Mutating an antibody Fv against a bacterial killer suppression protein

The target was proteic killer suppression protein, from bacteria. The site was a largely helical surface with adjoining loops, where acidic and basic side chains lay among small nonpolar ones.

Target sequence: MGCMIQSFRCKSTQAMFEGECPQRFSAIQAVAERKLAQLEAAQTLDFLRSPPGNRLEKLAGDREGQWSIRINAQWRICFTWSDLDPADVEIVDYH

Starting Fv: VH: QVQLVESGGGVVRPGRSLRLSCAASGFTLSDYEMNWVRQAPGKGLEWVAYISNDGSDKYYRDSVKGRFTISRDDSKNTLYLQMNSLRTEDTAVYYCARPNQSTSKSGGSDSYKAVWGLGTTVTVSS VL: DIVMTQSPLSLSVTPGEPASISCRSSQSLVLGDGRHFLDWYLQKPGHSPQLLIYLGSNRASGVPDRFSGSGSGTEYTLKISRVEAEDVGVYYCMQFFTELFTFGQGTKLEIK

Predicted structure:
């Protein structure tokens, strides 16, 4: 079975994936929706290295065990990856 | 009303530079990712460049990479395309475009619909 | 890059008759909720492109209901139930699944 997002870490991120746009995400709506769709469609982590602007990164420190893809300088989508599936998906303010 | 107006096109020789401007009105540019799209005479639409809403990410089609620079000045609500080392194949009408953002299930806003400018013509010839 | 392939590239239609334009993508453009990262544009002679259909099937503001979009995964169709003289122009599909947007080649629609 191809990858599917298994869970969201917060309701705001889930709302964005489901076609609702929480006000705090309004300026990144189009990018966030595209990146979430890419995450849903990804069959491997390497799929997410394209486009290169995703800047797929394995996180460290307080987020060890997570990966991220970039929305812009402020926002990232963080997630865990196990058993070919993304989980605990969250749009995160990185600064 | 929501509007995009391009300017700065003209006739230039190969190897020269031009700077295109795109003035936005009726919406706040810093809320949107923006694009340049071009159309050579008698040809189809061709994406040229992308810039994120905060200007931190920029992408270019391969044929213009290293020669063109997309930028924004949100205090002037204006998008730019700096075109260096122009070639005859860069001859086209250039449009700035705000792409369609997805309409949410809670009822999309007109602010999320695609907007295109009127275009500005660039002719590169000897 | 995601390649978008349109067919036919040219279409000549008697007024009042239906028209159908297809667009194939080199990879799936679908969201999990069934929405598709594909727009249709119409470029009328002498004008800039105008959004016609967004997210695969939604009509843009002011677009008559004789226009409809459909599709799944990699195959998308624009239909005009009854072609009118004002529908003349070039139709483009465009994917925005990534920031590297790409267009189909265009389909020129003419009236017989």
């Amino acid at each position: 079975m191809g990858c599917m997002i298994q869970s969201f870490r917060c309701k705001s991120t889930q709302a964005m994936f489901e076609g609702e746009c929480p006000q705090r995400f309004s300026a990144i709506q189009a990018v966030a929706e595209r990146k979430l769709a890419q995450l849903e469609a990804a069959q491997t982590l390497d799929f997410l290295r394209s486009p290169p602007g995703n800047r797929l990164e394995k996180l460290a420190g307080d987020r060890e065990g997570q990966w991220s893809i970039r929305i812009n300088a402020q926002w990232r989508i963080c997630f865990t990856w196990s058993d070919l599936d993304p989980a605990d998906v969250e749009i995160v303010d990185y600064h | 009303q929501v509007q995009l107006v391009e300017s700065g096109g003209g006739v230039v020789r190969p190897g020269r530079s031009l700077r295109l401007s795109c003035a936005a009105s009726g919406f706040t540019l810093s809320d949107y990712e923006m694009n340049w799209v071009r159309q050579a005479p008698g040809k189809g639409l061709e994406w040229v460049a992308y810039i994120s809403n905060d200007g931190s990410d920029k992408y270019y089609r391969d044929s213009v990479k290293g020669r063109f620079t997309i930028s924004r000045d949100d205090s002037k609500n204006t998008l730019y395309l700096q075109m260096n080392s122009l070639r005859t194949e860069d001859t086209a009408v250039y449009y700035c475009a705000r792409p369609n953002q997805s309409t949410s299930k809670s009822g999309g806003s007109d602010s999320y619909k695609a907007v295109w400018g009127l275009g500005t013509t660039v002719t590169v010839s000897s | 890059d995601i390649v978008m392939t349109q067919s036919p590239l040219s279409l000549s239609v008697t007024p009042g008759e239906p028209a159908s334009i297809s667009c194939r993508s080199s990879q799936s453009l679908v969201l999990g909720d069934g929405r598709h990262f594909l727009d249709w544009y119409l470029q009328k002679p002498g004008h800039s492109p105008q959004l016609l259909i967004y997210l695969g099937s939604n009509r843009a503001s002011g677009v008559p209901d004789r226009f409809s979009g459909s599709g799944s995964g990699t195959e998308y169709t624009l239909k005009i139930s009854r072609v009118e003289a004002e529908d003349v122009g070039v139709y483009y599909c465009m994917q925005f699944f990534t920031e590297l947007f790409t267009f189909g080649q265009g389909t020129k629609l003419e009236i017989k």

Every structure and binding outcome described here was computed, and none was measured. Antibody residues carry HC or LC for the heavy or light chain, numbered sequentially along each, and residues without a prefix are the target's.

In the starting model, LC Leu31, LC Phe37 and LC Phe97 gathered around the target's Ala37, while HC Glu33, LC Glu99 and HC Asp57 formed salt bridges with Arg34, Lys35 and Arg70, respectively. Each candidate was made from, and compared with, the best design so far, the working design.

The first candidate, LC Phe96Tyr + LC Glu99Asp, was predicted to be strongly affinity-reducing. In CDR-L3, the phenylalanine had grazed Arg34 and the glutamate had paired with Lys35. The mutant could not be placed reliably. Aspartate keeps the charge but may lack the reach, although the tyrosine's added hydroxyl could also have been responsible.

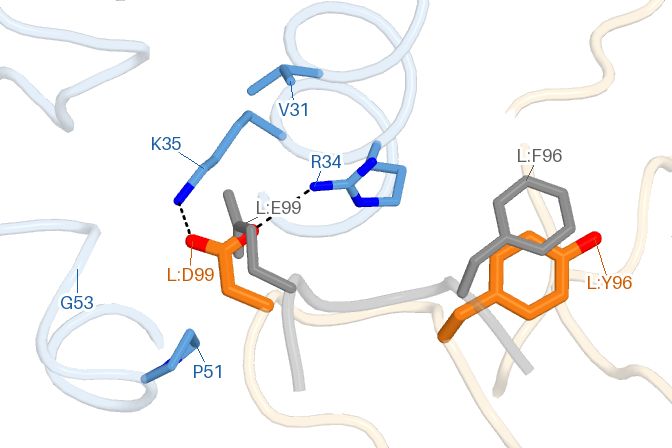
LC Glu99Asp and LC Phe96Tyr near Arg34, Lys35 and Pro51, with old side chains gray, new ones orange and target residues blue. The close-ups each come from a single predicted structure, whose polar contacts are dashed; the text goes by what most predictions agree on, which may be fewer bonds.

HC Tyr112Leu + LC Glu99Gly + LC Phe101Trp was predicted to make a much poorer binder. The original aromatics had only brushed the target, HC Tyr112 at Gln29 and LC Phe101 at Arg34. No dependable pose emerged. Glycine cannot bridge to Lys35, making it a plausible but unproven culprit.

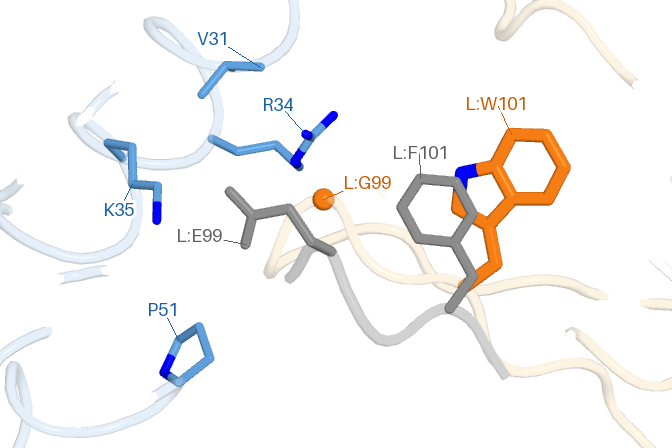
LC Glu99Gly and LC Phe101Trp, overlaid on the earlier pose near Arg34 and Lys35.

In modelled binding, HC Lys105Leu + LC Phe37Tyr was a large step backward. The CDR-H3 lysine had lightly touched Glu18 and Glu20, while the CDR-L1 phenylalanine had lain against Glu33, Arg34 and Ala37. A hydroxyl may be hard to accommodate there, but the new pose was too uncertain to tell.

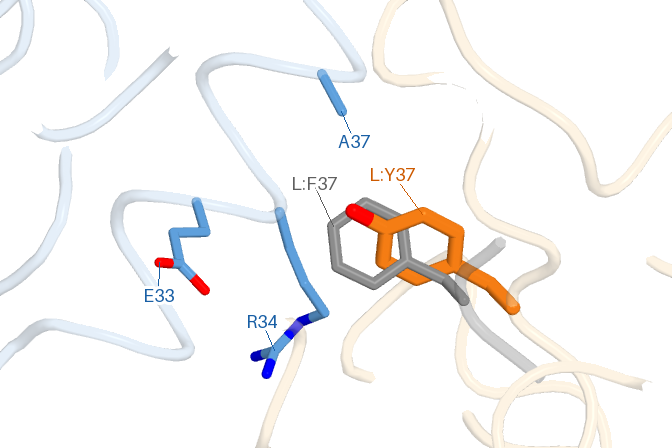
LC Phe37Tyr beside Glu33, Arg34 and Ala37.

HC Asp57Trp + LC Thr98Leu was expected to render the Fv far less potent at binding. The CDR-H2 aspartate had rested against Arg70 and paired with its charge, and the CDR-L3 threonine had sat on Pro51. With no trustworthy model of the mutant, lost charge and added bulk both remained possible causes.

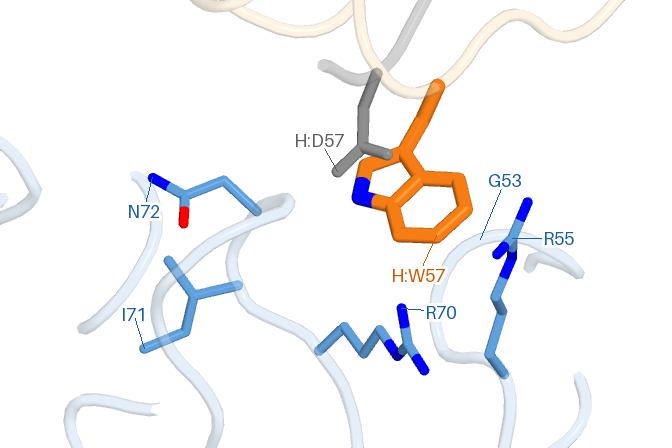
HC Asp57Trp with Arg55, Arg70 and Asn72.

The prediction for HC Asp54Ile + HC Ser102His was sharply reduced affinity. The CDR-H2 aspartate had contacted Asn72 and hydrogen-bonded to the Ala73 backbone, and the CDR-H3 serine had bonded to Glu33. The new contacts were unresolved, but isoleucine's side chain cannot hydrogen-bond, and histidine may have been too large to replace serine.

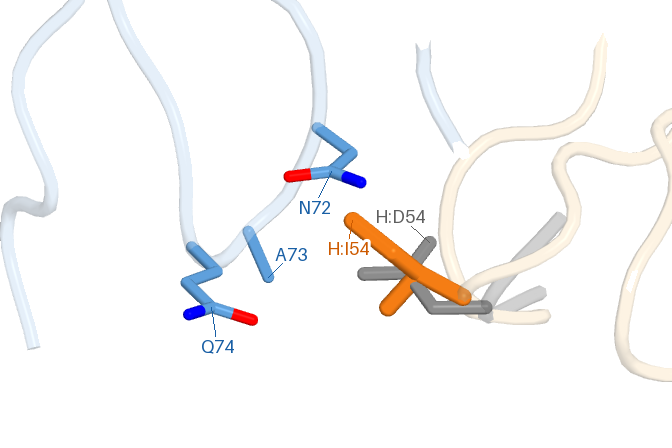
HC Asp54Ile, superimposed on the earlier pose by Asn72, Ala73 and Gln74.

HC Lys105Leu + LC Phe97Leu left a poorer predicted binder. The lysine had been marginal, near Glu18 and Glu20, whereas the CDR-L3 phenylalanine had covered Ala37 and Gln38, its backbone bonding to the latter. Leucine might cover that stretch less fully, though the mutations were not separated and the pose was unreliable.

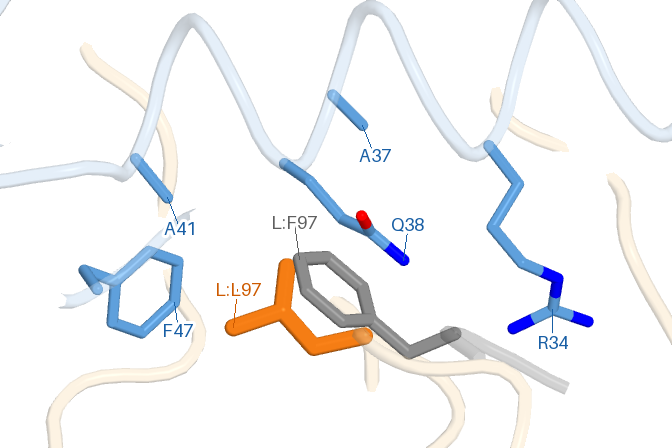
LC Phe97Leu among Arg34, Ala37, Gln38 and Ala41.

For computed binding, HC Lys105Asn + LC Phe101Tyr was a step back. The lysine had skimmed Glu18 and Glu20, the phenylalanine Arg34, and the mutant found no convincing placement. Such faint contacts explained little, although losing a positive charge near glutamates may have mattered.

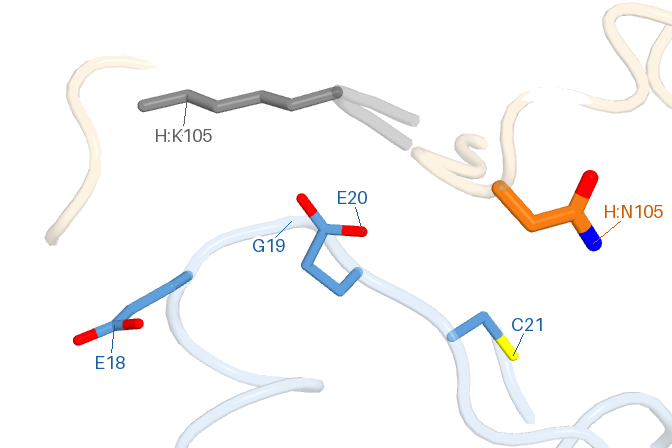
HC Lys105Asn, laid onto the earlier pose near Glu18, Gly19 and Glu20.

HC Thr103Val + LC Gly34Asn was predicted to make the Fv bind more tightly. Neither original residue had held a steady contact, nor did the new CDR-L1 asparagine. The CDR-H3 valine, however, lay against Glu33 and hydrogen-bonded to it through its backbone, so exchanging a hydroxyl for a methyl may have helped seat the loop. Elsewhere, LC Glu99 settled against Arg34, HC Asn53 lost its bond to Asn72, and HC Asp57 lost its packing against Arg70. Both mutations entered the working design.

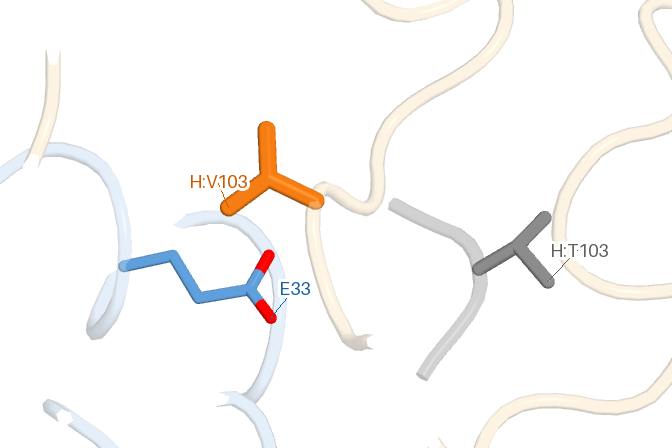
HC Thr103Val at target Glu33, with the old binder overlaid on the new pose.

HC Gly107Ile + HC Ala114Ser was computed to be affinity-enhancing. Neither CDR-H3 position had engaged the target, and afterward the isoleucine merely grazed Gln29. That hardly explained the gain, though replacing glycine may have restrained the loop. Both were carried forward.

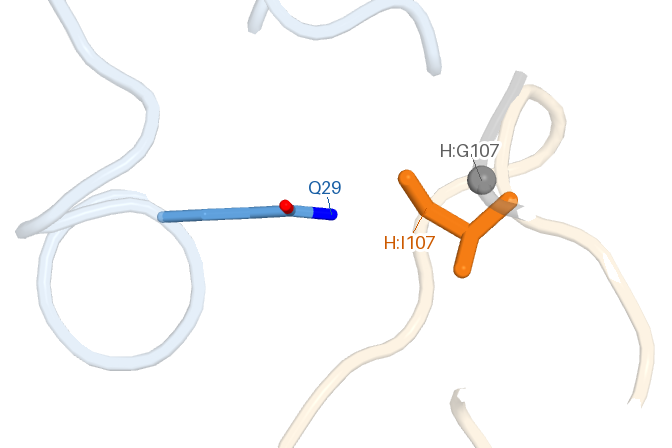
HC Gly107Ile beside Gln29.

HC Ser111Glu + LC Asp33Lys was predicted to leave a weaker binder. These CDR-H3 and CDR-L1 positions had no consistent target contact before or after. Both mutations altered charge, but the contacts offered no explanation.

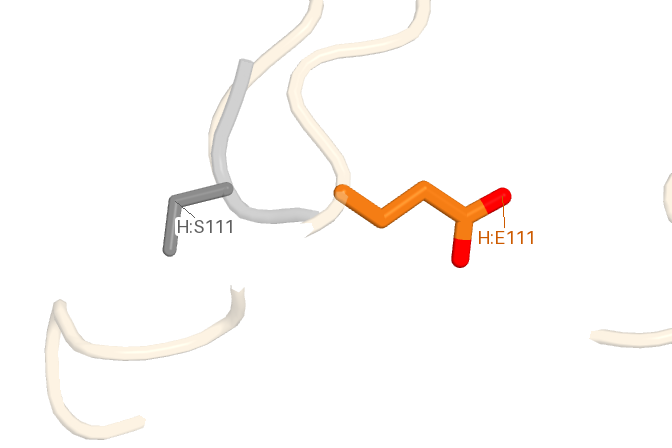
HC Ser111Glu, with the old binder on the new pose and no target residue close enough to draw.

In predicted binding, HC Pro99Leu + HC Asp110Glu was neither a clear gain nor a clear loss. Both CDR-H3 positions stayed off the target. Elsewhere, Arg34 gained a bond from the LC Phe96 backbone and packing from LC Phe101 but lost a salt bridge that LC Glu99 had by then acquired, and LC Leu100 left Pro51. These shifts may have cancelled, and the working design stood.

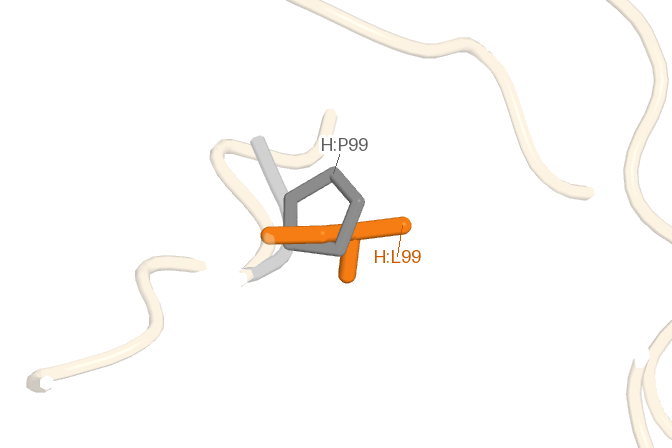
HC Pro99Leu, with no target residue near enough to show.

HC Ser106Tyr + HC Ser114Thr was expected to leave the Fv about equally potent at binding. HC Ser106 had brushed Gly19, Glu20 and Cys21, whereas the tyrosine lay against Glu20 and hydrogen-bonded to it. HC position 114 remained out of contact. The new bond may only have repaid the cost of displacing water, and neither mutation was kept.

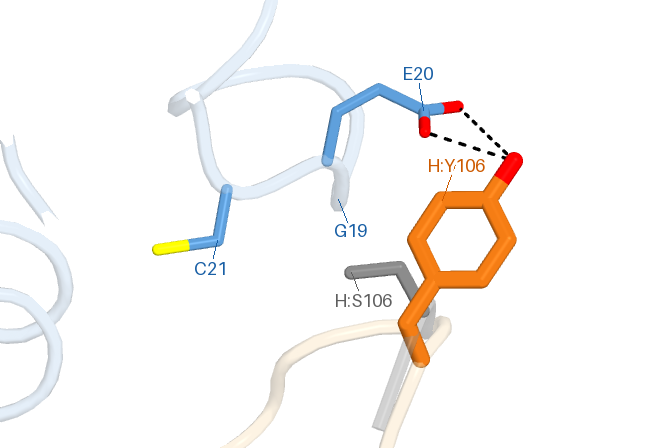
HC Ser106Tyr alongside Gly19, Glu20 and Cys21.

LC Leu31Lys + LC Phe37Lys came out as strongly affinity-reducing in the prediction. In CDR-L1, the leucine had nestled among Phe17, Glu33, Leu36 and Ala37, and the phenylalanine against Glu33, Arg34 and Ala37. Neither lysine held a contact, and the Fv adopted a different pose. This largely nonpolar patch probably could not accommodate buried charge.

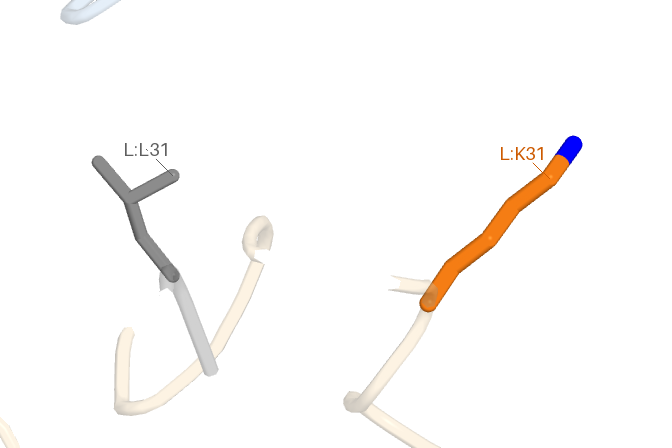
LC Leu31Lys, with the old binder superimposed on the new pose and no target residue in range.

HC Ser104His + LC Leu31His gave a far poorer modelled binder. The serine had bonded to Gln29 and the Gly19 backbone, and through its own backbone to Glu33. Its replacement kept the Gln29 and Gly19 bonds and added packing, but lost Glu33. LC His31 still touched Phe17 and Ala37, and bonded to Glu40 and the Phe17 backbone, but gave up Glu33 and Leu36. Although CDR-H2 gained packing at Asn72 and Ala73, HC Val103 lost its bond to Glu33 and HC Lys105 released Gly19. The new contacts apparently could not compensate for a loosened CDR-H3 backbone and the missing leucine.

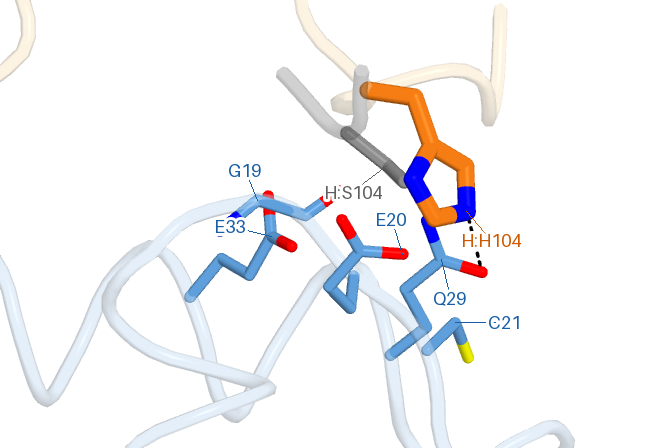
HC Ser104His with Gly19, Gln29 and Glu33.

HC Pro99Leu + HC Gly108Thr + LC Gly56Ala was an improvement in predicted binding. None of these CDR-H3 and CDR-L2 positions held a target contact before or after, but HC Tyr50 gained a hydrogen bond to Arg34. The effect was presumably indirect, perhaps through loop conformation. HC Pro99Leu had earlier been part of a neutral pair, and no single mutation could be credited. All three joined the working design.

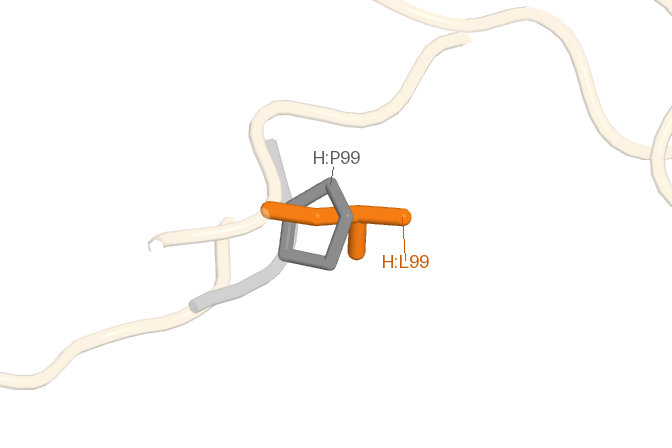
HC Pro99Leu in close-up, without any target residue near enough to appear.

HC Ser102Glu + LC Glu99Met was predicted to make binding far weaker. The serine had hydrogen-bonded to Glu33, and LC Glu99 had bridged to Arg34 and Lys35. No reliable pose was obtained, but placing an acid beside Glu33 while removing one from the basic pair probably spoiled the charge match.

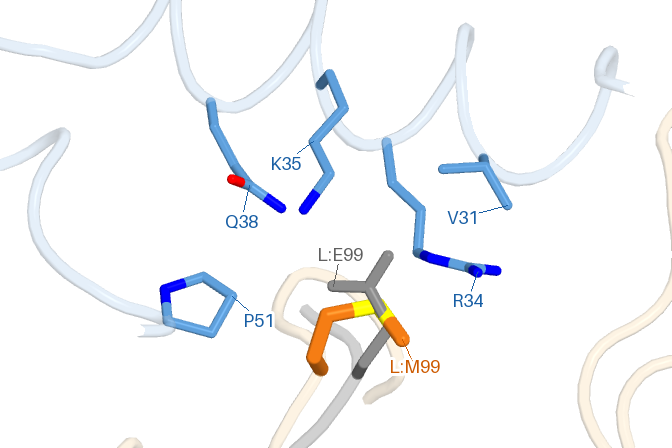
LC Glu99Met, overlaid on the earlier pose near Arg34, Lys35 and Gln38.

For HC Lys105His + LC Thr98Gln, computed affinity fell steeply. Histidine preserved the lysine's bonds to the Glu18 and Gly19 backbones and its packing against Gly19. The threonine had fitted against Gln38 and Pro51, whereas glutamine only skimmed them, along with Arg34 and Ser50. That suggested the compact, branched threonine was the greater loss, though the lysine's charge may also have counted.

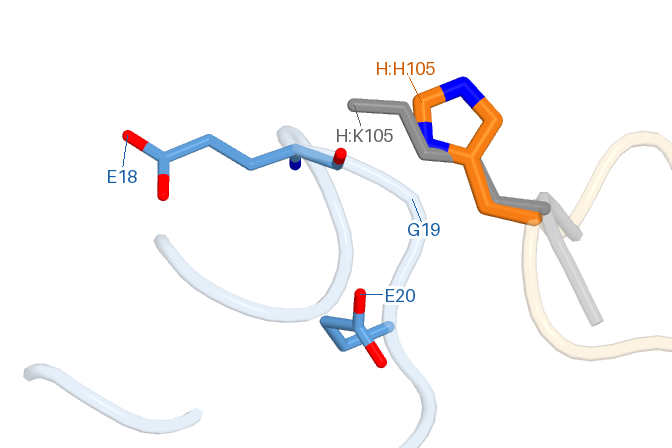
HC Lys105His next to Glu18, Gly19 and Glu20.

LC Phe37Lys + LC Leu100Ile was predicted to leave a much weaker binder. The phenylalanine had covered Glu33, Arg34 and Ala37, and the CDR-L3 leucine had met Pro51. The mutant's placement was uncertain. Trading a ring for a positive charge beside Arg34 seemed the likelier cause, although altered branching at Pro51 could have contributed.

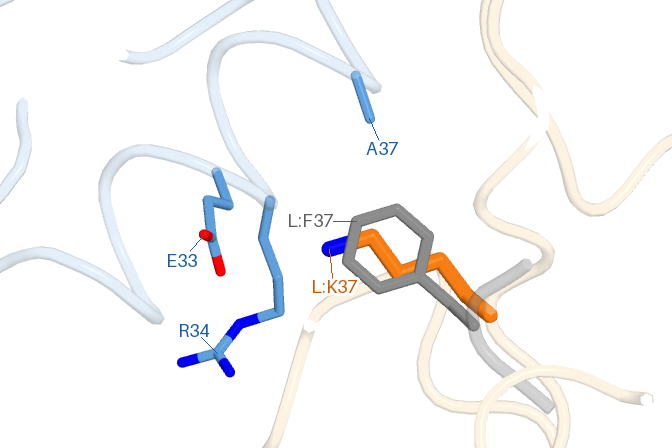
LC Phe37Lys, laid onto the earlier pose by Glu33, Arg34 and Ala37.

The best design overall carried HC Pro99Leu + HC Thr103Val + HC Gly107Ile + HC Gly108Thr + HC Ala114Ser + LC Gly34Asn + LC Gly56Ala. It was predicted to bind far better than the starting Fv, with a confidently modelled interface.

Final Fv: VH: QVQLVESGGGVVRPGRSLRLSCAASGFTLSDYEMNWVRQAPGKGLEWVAYISNDGSDKYYRDSVKGRFTISRDDSKNTLYLQMNSLRTEDTAVYYCARLNQSVSKSITSDSYKSVWGLGTTVTVSS VL: DIVMTQSPLSLSVTPGEPASISCRSSQSLVLGDNRHFLDWYLQKPGHSPQLLIYLASNRASGVPDRFSGSGSGTEYTLKISRVEAEDVGVYYCMQFFTELFTFGQGTKLEIK

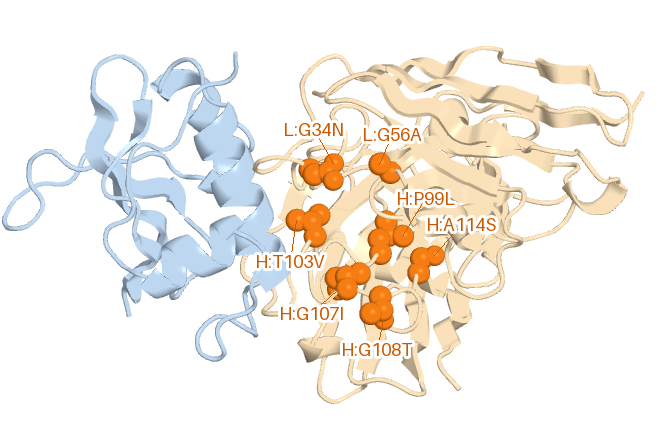
The final complex, with the target pale blue, the binder pale orange and side chains that differ from the start as orange spheres.

Taken together, the predictions favored nonpolar side chains around the target's Ala37, supplied by LC Leu31, LC Phe37 and LC Phe97, and close packing at Pro51 from LC Thr98, LC Leu100 and HC Tyr59. They favored acids facing the basic residues: HC Glu33 at Arg34, supported by a hydrogen bond from HC Tyr50, LC Glu99 at Arg34 and Lys35, and HC Asp57 at Arg70. Around the target's Glu33 they preferred the small side chains and hydrogen bonds of HC Ser102, HC Val103 and HC Ser104, the latter two bonding to it through their backbones, with HC Lys105 holding the backbone at Glu18 and Gly19.

The predictions argued against lysine or other polar replacements on the nonpolar patch, against shortening or removing the paired acids, and against enlarging the serines at Glu33, though all these lessons came from combined mutations. Extra hydrogen bonds alone did not ensure a gain. Every predicted improvement left the established contact residues in place and changed positions without a steady target contact, each time including a loop glycine.